The target is a transcriptional regulator of the TraR/DksA family, possibly one domain of it.

Target sequence (residues unprefixed): MNDRKAELETLRADLKARLSRFEAHQHREGGALDKDFEEQATQTQNDEVVDSLETETRTELAQIERALERINNGVGDECETCGEAIDPRRLQVLPYTTLCVDCAED

Starting antibody Fv (heavy chain H:, light chain L:, each numbered sequentially): VH: EVQLVESGPGLVQPSQSLSITCTVSGFPLRYVQDHWVRQSPGKGLEWLGVIINNGSTYYNAAFISRLSITKDNSKSQVFFKMNSLQPNDTAVYYCDRTDFQGGLLTYWGQGTLVTVSA VL: DVLMTQSPLSLPVSLGDQASISCRSSQTLLYSKGLSLFEWYLQKPGQSPKLLIYKVSKRAYGVPDRFSGSGSGTDFTLKISRVEAEDLGVYYCFQYSQYPLTFGGGTKLEIK

This is the structural model for those sequences.
């Protein structure tokens, strides 16, 4: 059974839903900034946190899409850098990785 | 320094349940697997099961009907429960943790001896 | 289940000898690109087992270069080029290709 692909597809759906909420928040923010100065300062700090979370979410989604593409092309178990097999137990805990442990940073 | 410490009852009566807590310290890694292995006189090493970072578990079929592995990440603890113990379940029980800088069973606890009385 | 068969079960040696331990699996452990999902563990007297060799041939942290592993698929060998007293104990081979994960029965390295 290929639990990795199904897990990645679930993560992809979750992250896409999360992105939709971030985009809706950004749209609302743009329309609300001209009134209460104290409210606007608080909203601006929240928006910086939301922007950082959105960036992290987009980065994760890109990694998942690349991993799914590689799985669909039959190379999901190969390190992008050295071409060696990625340990299947590493893929269980890091399903979106494209690097073996030796080529991964940190 | 990474340390795993098993805490269990020592002596168990036949047909009772065994609960062991593995407490992990000094471990900054987020994506790990927590395995359980036992060693009995004359039988050597037996792998019992694993819980991985997303909570999924895989059990040795010989034990699946009576084995449960759970965890509490906020306490850095992994819990092992096995029901219906018999004298041949007497063994040293180990918790093991995998990181991604070497082999599968990278870190071993000191083990806890569990004796099932006759 | 994948059966792991070690040979010999007991290996008496003199210090300084070369030692060779064999392990065979009942099914191939080859995963992809030459990677076999196979490891060696050493349990010294009174201690927990410790990882010795991973990925068939890679020495774990702190393992001296007198230890070497080789093999692929179903047949694996651990060699010690010059046995020292700290090498004595029980060696276990291990597969993680399929659940349940399984160990060999052990090879006890001991003084003649």
């Amino acid at each position: 059974m290929n639990d990795r692909k199904a897990e990645l597809e679930t993560l992809r759906a979750d992250l896409k839903a999360r992105l939709s909420r971030f985009e809706a928040h950004q749209h609302r923010e743009g329309g609300a900034l001209d009134k209460d100065f104290e409210e606007q300062a608080t909203q601006t700090q929240n928006d910086e946190v939301v922007d950082s979370l959105e960036t992290e979410t987009r980065t994760e989604l890109a990694q998942i899409e690349r991993a799914l593409e590689r799985i669909n092309n039959g190379v999901g178990d190969e390190c992008e850098t050295c071409g060696e097999a990625i340990d299947p137990r590493r893929l269980q805990v890091l399903p979106y990785t494209t690097l073996c442990v030796d080529c991964a940073e940190d | 320094e990474v340390q795993l410490v098993e805490s269990g009852p020592g002596l168990v009566q036949p047909s009772q349940s065994l609960s062991i807590t593995c407490t992990v310290s000094g471990f900054p890694l987020r994506y790990v697997q927590d395995h359980w292995v036992r060693q009995s006189p004359g039988k050597g090493l037996e792998w019992l099961g694993v819980i991985i970072n997303n909570g999924s578990t895989y059990y040795n079929a010989a034990f699946i009907s009576r084995l449960s592995i759970t965890k509490d990440n906020s306490k850095s603890q992994v819990f092992f429960k096995m029901n219906s113990l018999q004298p041949n379940d007497t063994a040293v029980y180990y918790c093991d943790r995998t990181d991604f800088q070497g082999g599968l069973l990278t870190y071993w606890g000191q083990g806890t001896l569990v004796t099932v009385s006759a | 289940d994948v059966l792991m068969t070690q040979s010999p079960l007991s290996l008496p040696v003199s210090l300084g000898d070369q030692a060779s331990i064999s392990c065979r699996s009942s099914q191939t452990l080859l995963y992809s690109k030459g990677l076999s999902l196979f490891e060696w563990y050493l349990q010294k007297p009174g201690q927990s087992p410790k990882l010795l060799i991973y990925k068939v041939s890679k020495r774990a942290y702190g393992v001296p270069d007198r230890f070497s592993g080789s093999g692929s698929g179903t047949d694996f060998t651990l060699k010690i080029s010059r046995v020292e007293a700290e090498d004595l104990g029980v060696y276990y081979c291990f597969q993680y290709s399929q659940y349940p994960l399984t160990f060999g029965g052990g090879t006890k390295l001991e003084i003649k």

All structures and effects on binding are computational predictions, not measurements.

## Candidate 1

H:I52->D/H:Y58->H is expected to reduce affinity sharply. In the starting design, H:I52 in CDR-H2 packs against target Q92, which H:Y58 only grazes. The candidate has no reliable pose, but a charged aspartate may be a poor substitute for that nonpolar contact.

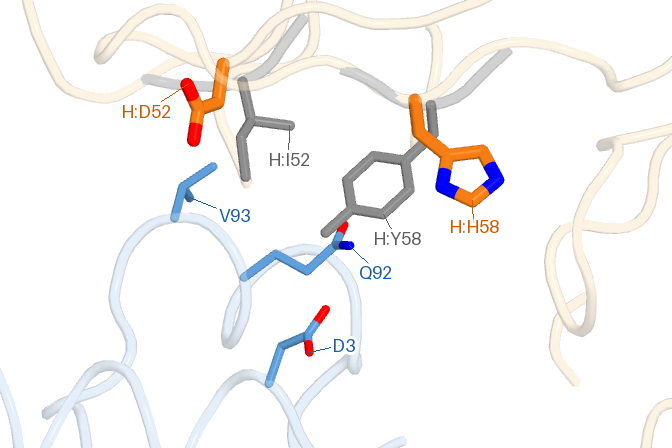
H:I52->D/H:Y58->H near target Q92 and V93, with old side chains gray, new ones orange and target residues blue. Here and below, any dashes link polar atoms that lie close in one sampled model; the text goes by what most predictions agree on, which may be fewer bonds.

## Candidate 2

H:L104->D/L:S32->W/L:Y96->D is expected to reduce affinity. Originally, H:L104 and L:Y96 pack against R89, L:Y96 hydrogen-bonds to D87, and L:S32 to D77. The new arrangement is uncertain. Tryptophan may crowd the serine's site, while an aspartate at L:96 could repel D87.

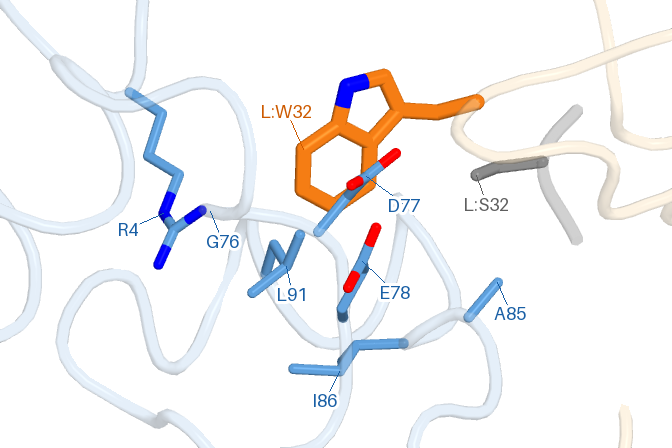
L:S32->W with target D77, E78 and A85.

## Candidate 3

H:Y58->E/H:Q101->G is expected to enhance affinity and becomes the best design so far. H:E58 packs against target M1, replacing the tyrosine's marginal contact with Q92. In CDR-H3, H:G101 remains as peripheral to V101 as the glutamine was. The new packing or a more flexible loop could explain the gain.

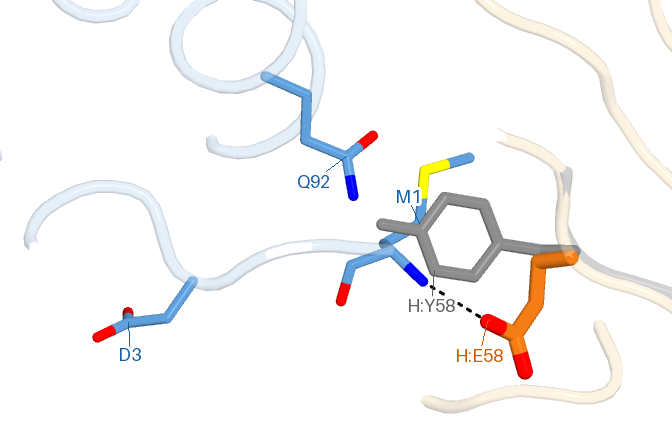
H:Y58->E with target M1, D3 and Q92.

## Candidate 4

With H:F100->L/L:K33->N, a large drop in affinity is expected. H:F100 rests on R89, R90 and V93, while L:K33 packs along E78 and A85 and forms a salt bridge with E78. No dependable pose emerges. Both replacements are smaller, so lost packing is a possible cause at either site.

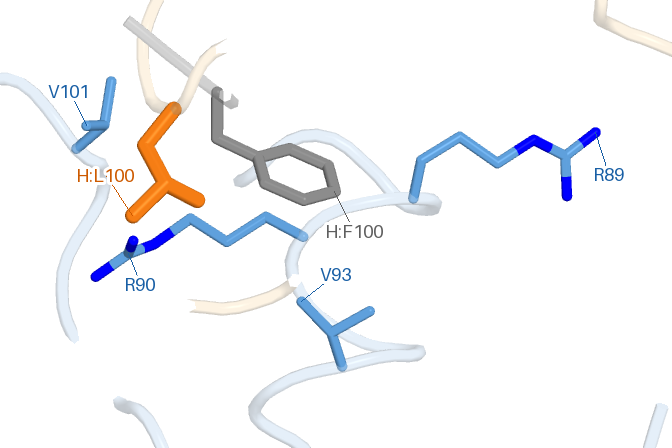
H:F100->L with target R89, R90 and V93.

## Candidate 5

H:Q33->K/L:Y31->S is expected to reduce affinity greatly. H:Q33 hydrogen-bonds to Q92 and the R89 backbone, and L:Y31 covers D77, A85 and P88. Although the candidate's contacts are unresolved, lysine would bring positive charge near R89, and serine cannot match the ring's surface.

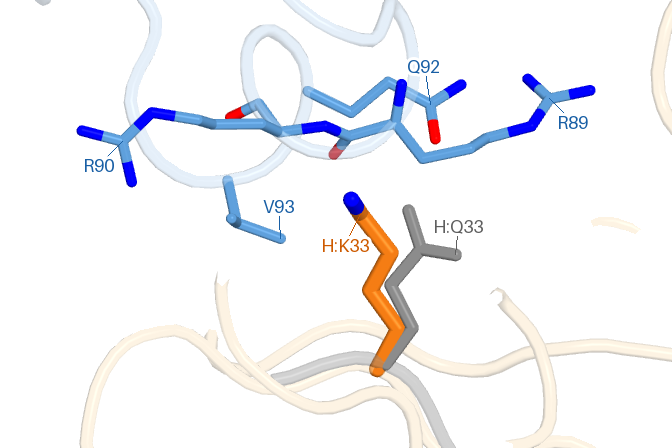
H:Q33->K with target R89, Q92 and V93.

## Candidate 6

For H:L104->Q/L:S32->Y/L:S97->E, the prediction is much lower affinity. The replacements affect the H:L104 packing on R89, the L:S32 hydrogen bond to D77, and L:S97 at the fringe of R89. No pose is well defined. As in candidate 2, an aromatic ring may be too bulky at L:32, though H:104 also turns polar in both.

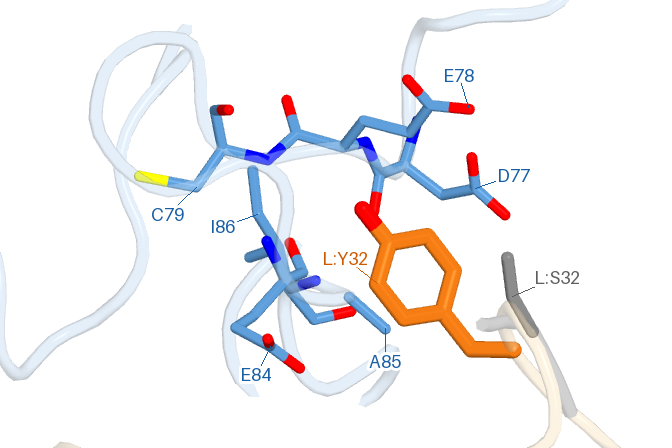
L:S32->Y with target D77, E78 and A85.

## Candidate 7

H:V32->Y/H:F100->L is expected to enhance affinity, and both replacements are carried forward. H:L100 keeps the phenylalanine's packing on R89, R90 and V93, and H:Y32, like the valine, only brushes V93. These contacts do not explain the gain. Leucine's acceptability here does suggest that L:K33->N contributed to the loss in candidate 4, although the backgrounds differ.

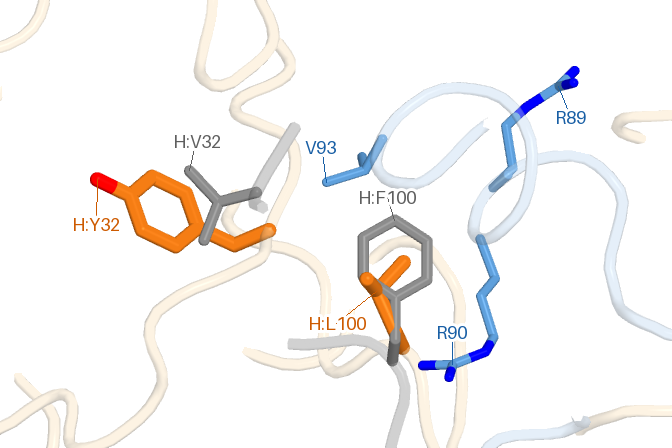
H:V32->Y/H:F100->L with target R89, R90 and V93.

## Candidate 8

A steep fall in affinity is expected from H:N53->Y/L:Y31->F/L:Y99->D. In the best design so far, H:N53 scarcely meets V93, L:Y31 packs on A85 and P88 and hydrogen-bonds to the I86 backbone, and L:Y99 hydrogen-bonds to Q92. The candidate cannot be placed reliably, but removing both tyrosine hydroxyls probably costs those bonds.

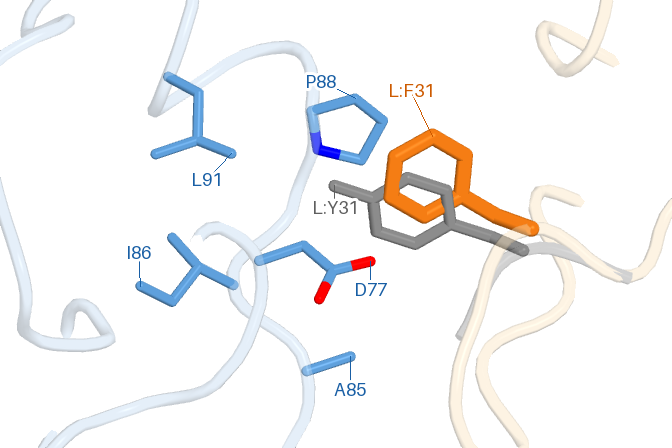
L:Y31->F with target A85, I86 and P88.

## Candidate 9

H:G101->F/L:L37->M is expected to reduce affinity substantially. H:G101 lies at the edge of target V101, and L:L37 packs against P88. With no trustworthy pose, the cause is open: phenylalanine may restrict CDR-H3, or flexible methionine may fit the proline less well than branched leucine.

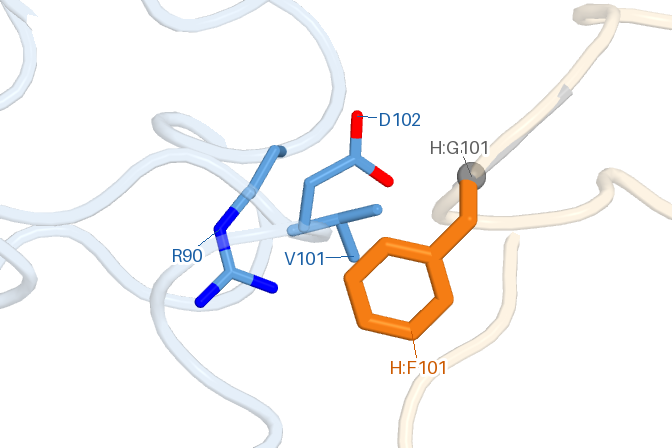
H:G101->F with target R90, V101 and D102.

## Candidate 10

H:I52->Q/L:Y31->R is expected to lower affinity considerably. H:I52 now packs against V93, while L:Y31 contacts A85, I86 and P88. The replacements' positions are uncertain, but both put strongly polar groups against largely nonpolar surfaces, a plausible mismatch.

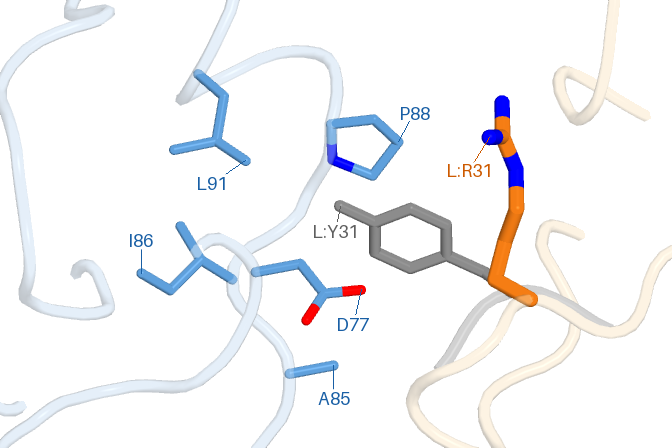
L:Y31->R with target A85, I86 and P88.

## Candidate 11

With H:Y32->S/L:L37->P/L:Y96->S, predicted affinity drops far below that of the best design so far. H:Y32 has little target contact, whereas L:L37 packs on P88, and L:Y96 both packs against and hydrogen-bonds to D87 and R89. No reliable complex results. Serine probably leaves a gap at L:96, and proline may distort CDR-L1.

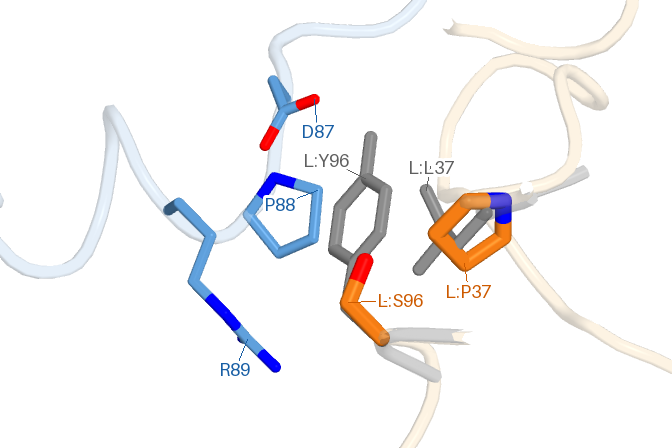
L:L37->P/L:Y96->S with target D87, P88 and R89.

## Candidate 12

H:G101->S/L:Y99->F is expected to reduce affinity markedly. The replaced glycine only skirts target V101, but the L:Y99 hydrogen bond to Q92 is one that phenylalanine cannot make. The pose is unresolved, so reduced CDR-H3 flexibility remains an alternative explanation.

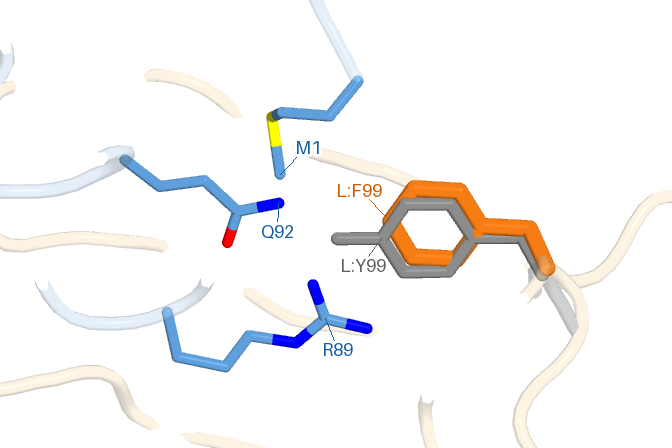
L:Y99->F with target M1, R89 and Q92.

## Candidate 13

A large loss of affinity is expected for H:Q33->L/L:K33->E/L:Y99->K. H:Q33 and L:Y99 both hydrogen-bond to Q92, H:Q33 also bonds to the R89 backbone, and L:K33 packs on E78 and A85. The new contacts cannot be assigned. However, leucine's side chain forms no hydrogen bonds, and glutamate could repel E78.

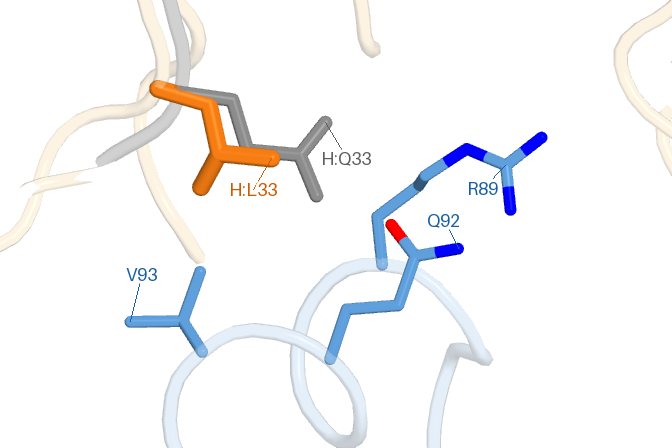
H:Q33->L with target R89, Q92 and V93.

## Candidate 14

H:G102->Q/H:L105->Q/L:K58->R is expected to enhance affinity and becomes the best design so far. None of the original residues has a steady target contact. H:Q102 now hydrogen-bonds to the A104 backbone and packs on E105, and L:R58 in CDR-L2 forms salt bridges with E84 and D102. H:Q105 still makes no lasting contact.

The CDR-H3 backbone also gains hydrogen bonds, from H:L100 and H:G101 to R90 and from H:G103 to the target V101 backbone. R89 loses its packing with H:L104 and a backbone hydrogen bond with L:Y96. The broader polar network probably outweighs these losses, though no single replacement can be credited.

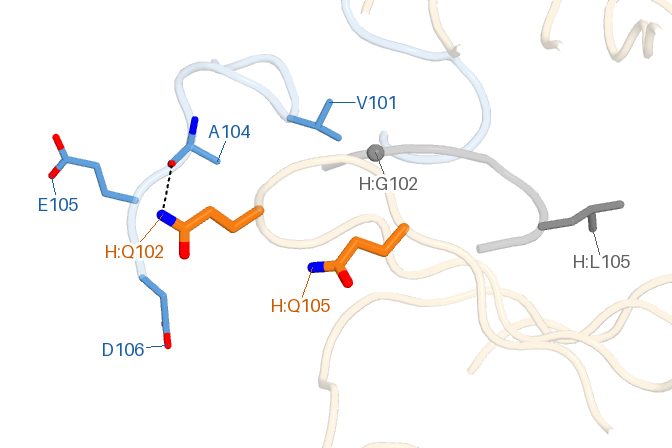
H:G102->Q/H:L105->Q with target V101, A104 and E105.

## Candidate 15

H:L100->R/L:Y99->N is expected to reduce affinity severely. H:L100 packs on R89, R90 and V93, and L:Y99 hydrogen-bonds to Q92. The candidate lacks a credible pose. Arginine would place positive charge beside two target arginines, and asparagine may be too short to reach Q92.

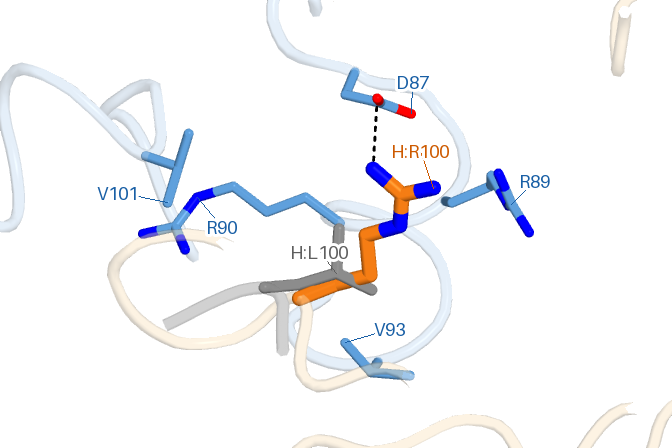
H:L100->R with target R89, R90 and V93.

## Candidate 16

L:K33->F/L:Y54->N is expected to leave affinity about unchanged and is not carried forward. L:F33 gives up the E78 salt bridge but packs on D77, E78 and A85. At framework position L:54, asparagine loses the tyrosine's hydrogen bond and packing with D102 and only grazes D87 and R89.

Elsewhere, H:Q102 gains packing on D106 and L:Y31 a hydrogen bond to D77. L:Y96 loses contact with D87, and L:E39 no longer sits close to that like charge. Gains and losses appear to cancel, suggesting that the E78 salt bridge is dispensable when packing is kept.

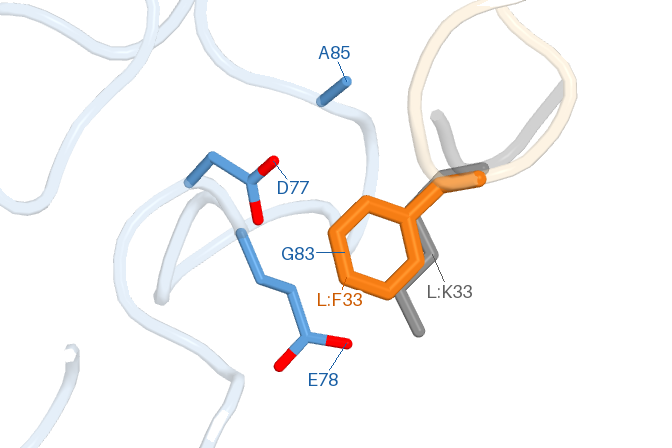
L:K33->F with target D77, E78 and A85.

## Final design and target preferences

The best design overall is candidate 14, which carries H:V32->Y/H:Y58->E/H:F100->L/H:Q101->G/H:G102->Q/H:L105->Q/L:K58->R. Its affinity is expected to be far higher than the starting design's, and its interface is modelled with moderate confidence.

Final sequence: VH: EVQLVESGPGLVQPSQSLSITCTVSGFPLRYYQDHWVRQSPGKGLEWLGVIINNGSTEYNAAFISRLSITKDNSKSQVFFKMNSLQPNDTAVYYCDRTDLGQGLQTYWGQGTLVTVSA VL: DVLMTQSPLSLPVSLGDQASISCRSSQTLLYSKGLSLFEWYLQKPGQSPKLLIYKVSRRAYGVPDRFSGSGSGTDFTLKISRVEAEDLGVYYCFQYSQYPLTFGGGTKLEIK

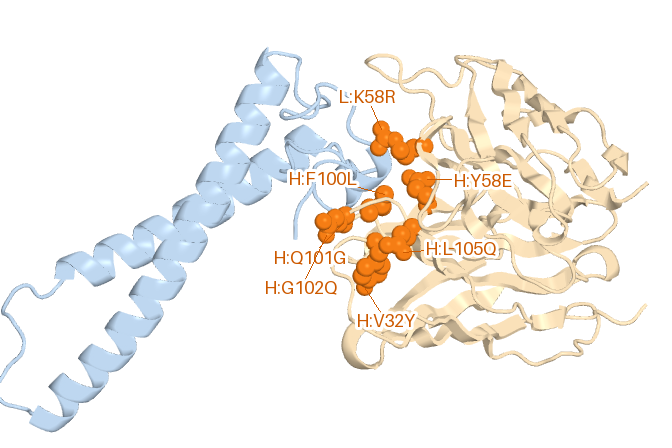
The final complex, with the target pale blue, the binder pale orange and side chains that differ from the start as orange spheres.

Because every candidate combines replacements, preferences at single positions are inferences. On the target helix spanning P88 to V93, the predictions favor nonpolar packing: leucine or phenylalanine at H:100, isoleucine at H:52, leucine at L:37 and tyrosine at H:31. They also favor hydrogen-bonding partners, with H:Q33 and L:Y99 meeting Q92 and L:Y96 bridging D87 and R89.

Along the loop from D77 to A85, the predictions favor tyrosine at L:31, a small hydrogen-bonding serine at L:32, and a side chain large enough to pack at L:33, such as lysine or phenylalanine. Acidic E84 and D102 suit the positive charges of L:K55 and L:R58. Near the target's C-terminus, the favored CDR-H3 has glycine at H:101 and a glutamine at H:102 that reaches A104 and E105.

The predictions disfavor candidates that add positive charge beside R89 and R90, add negative charge beside E78 or D87, put bulky rings at L:32, or replace the tyrosines at L:31, L:96 and L:99. All three improvements keep the central contacts largely intact while altering mostly peripheral positions.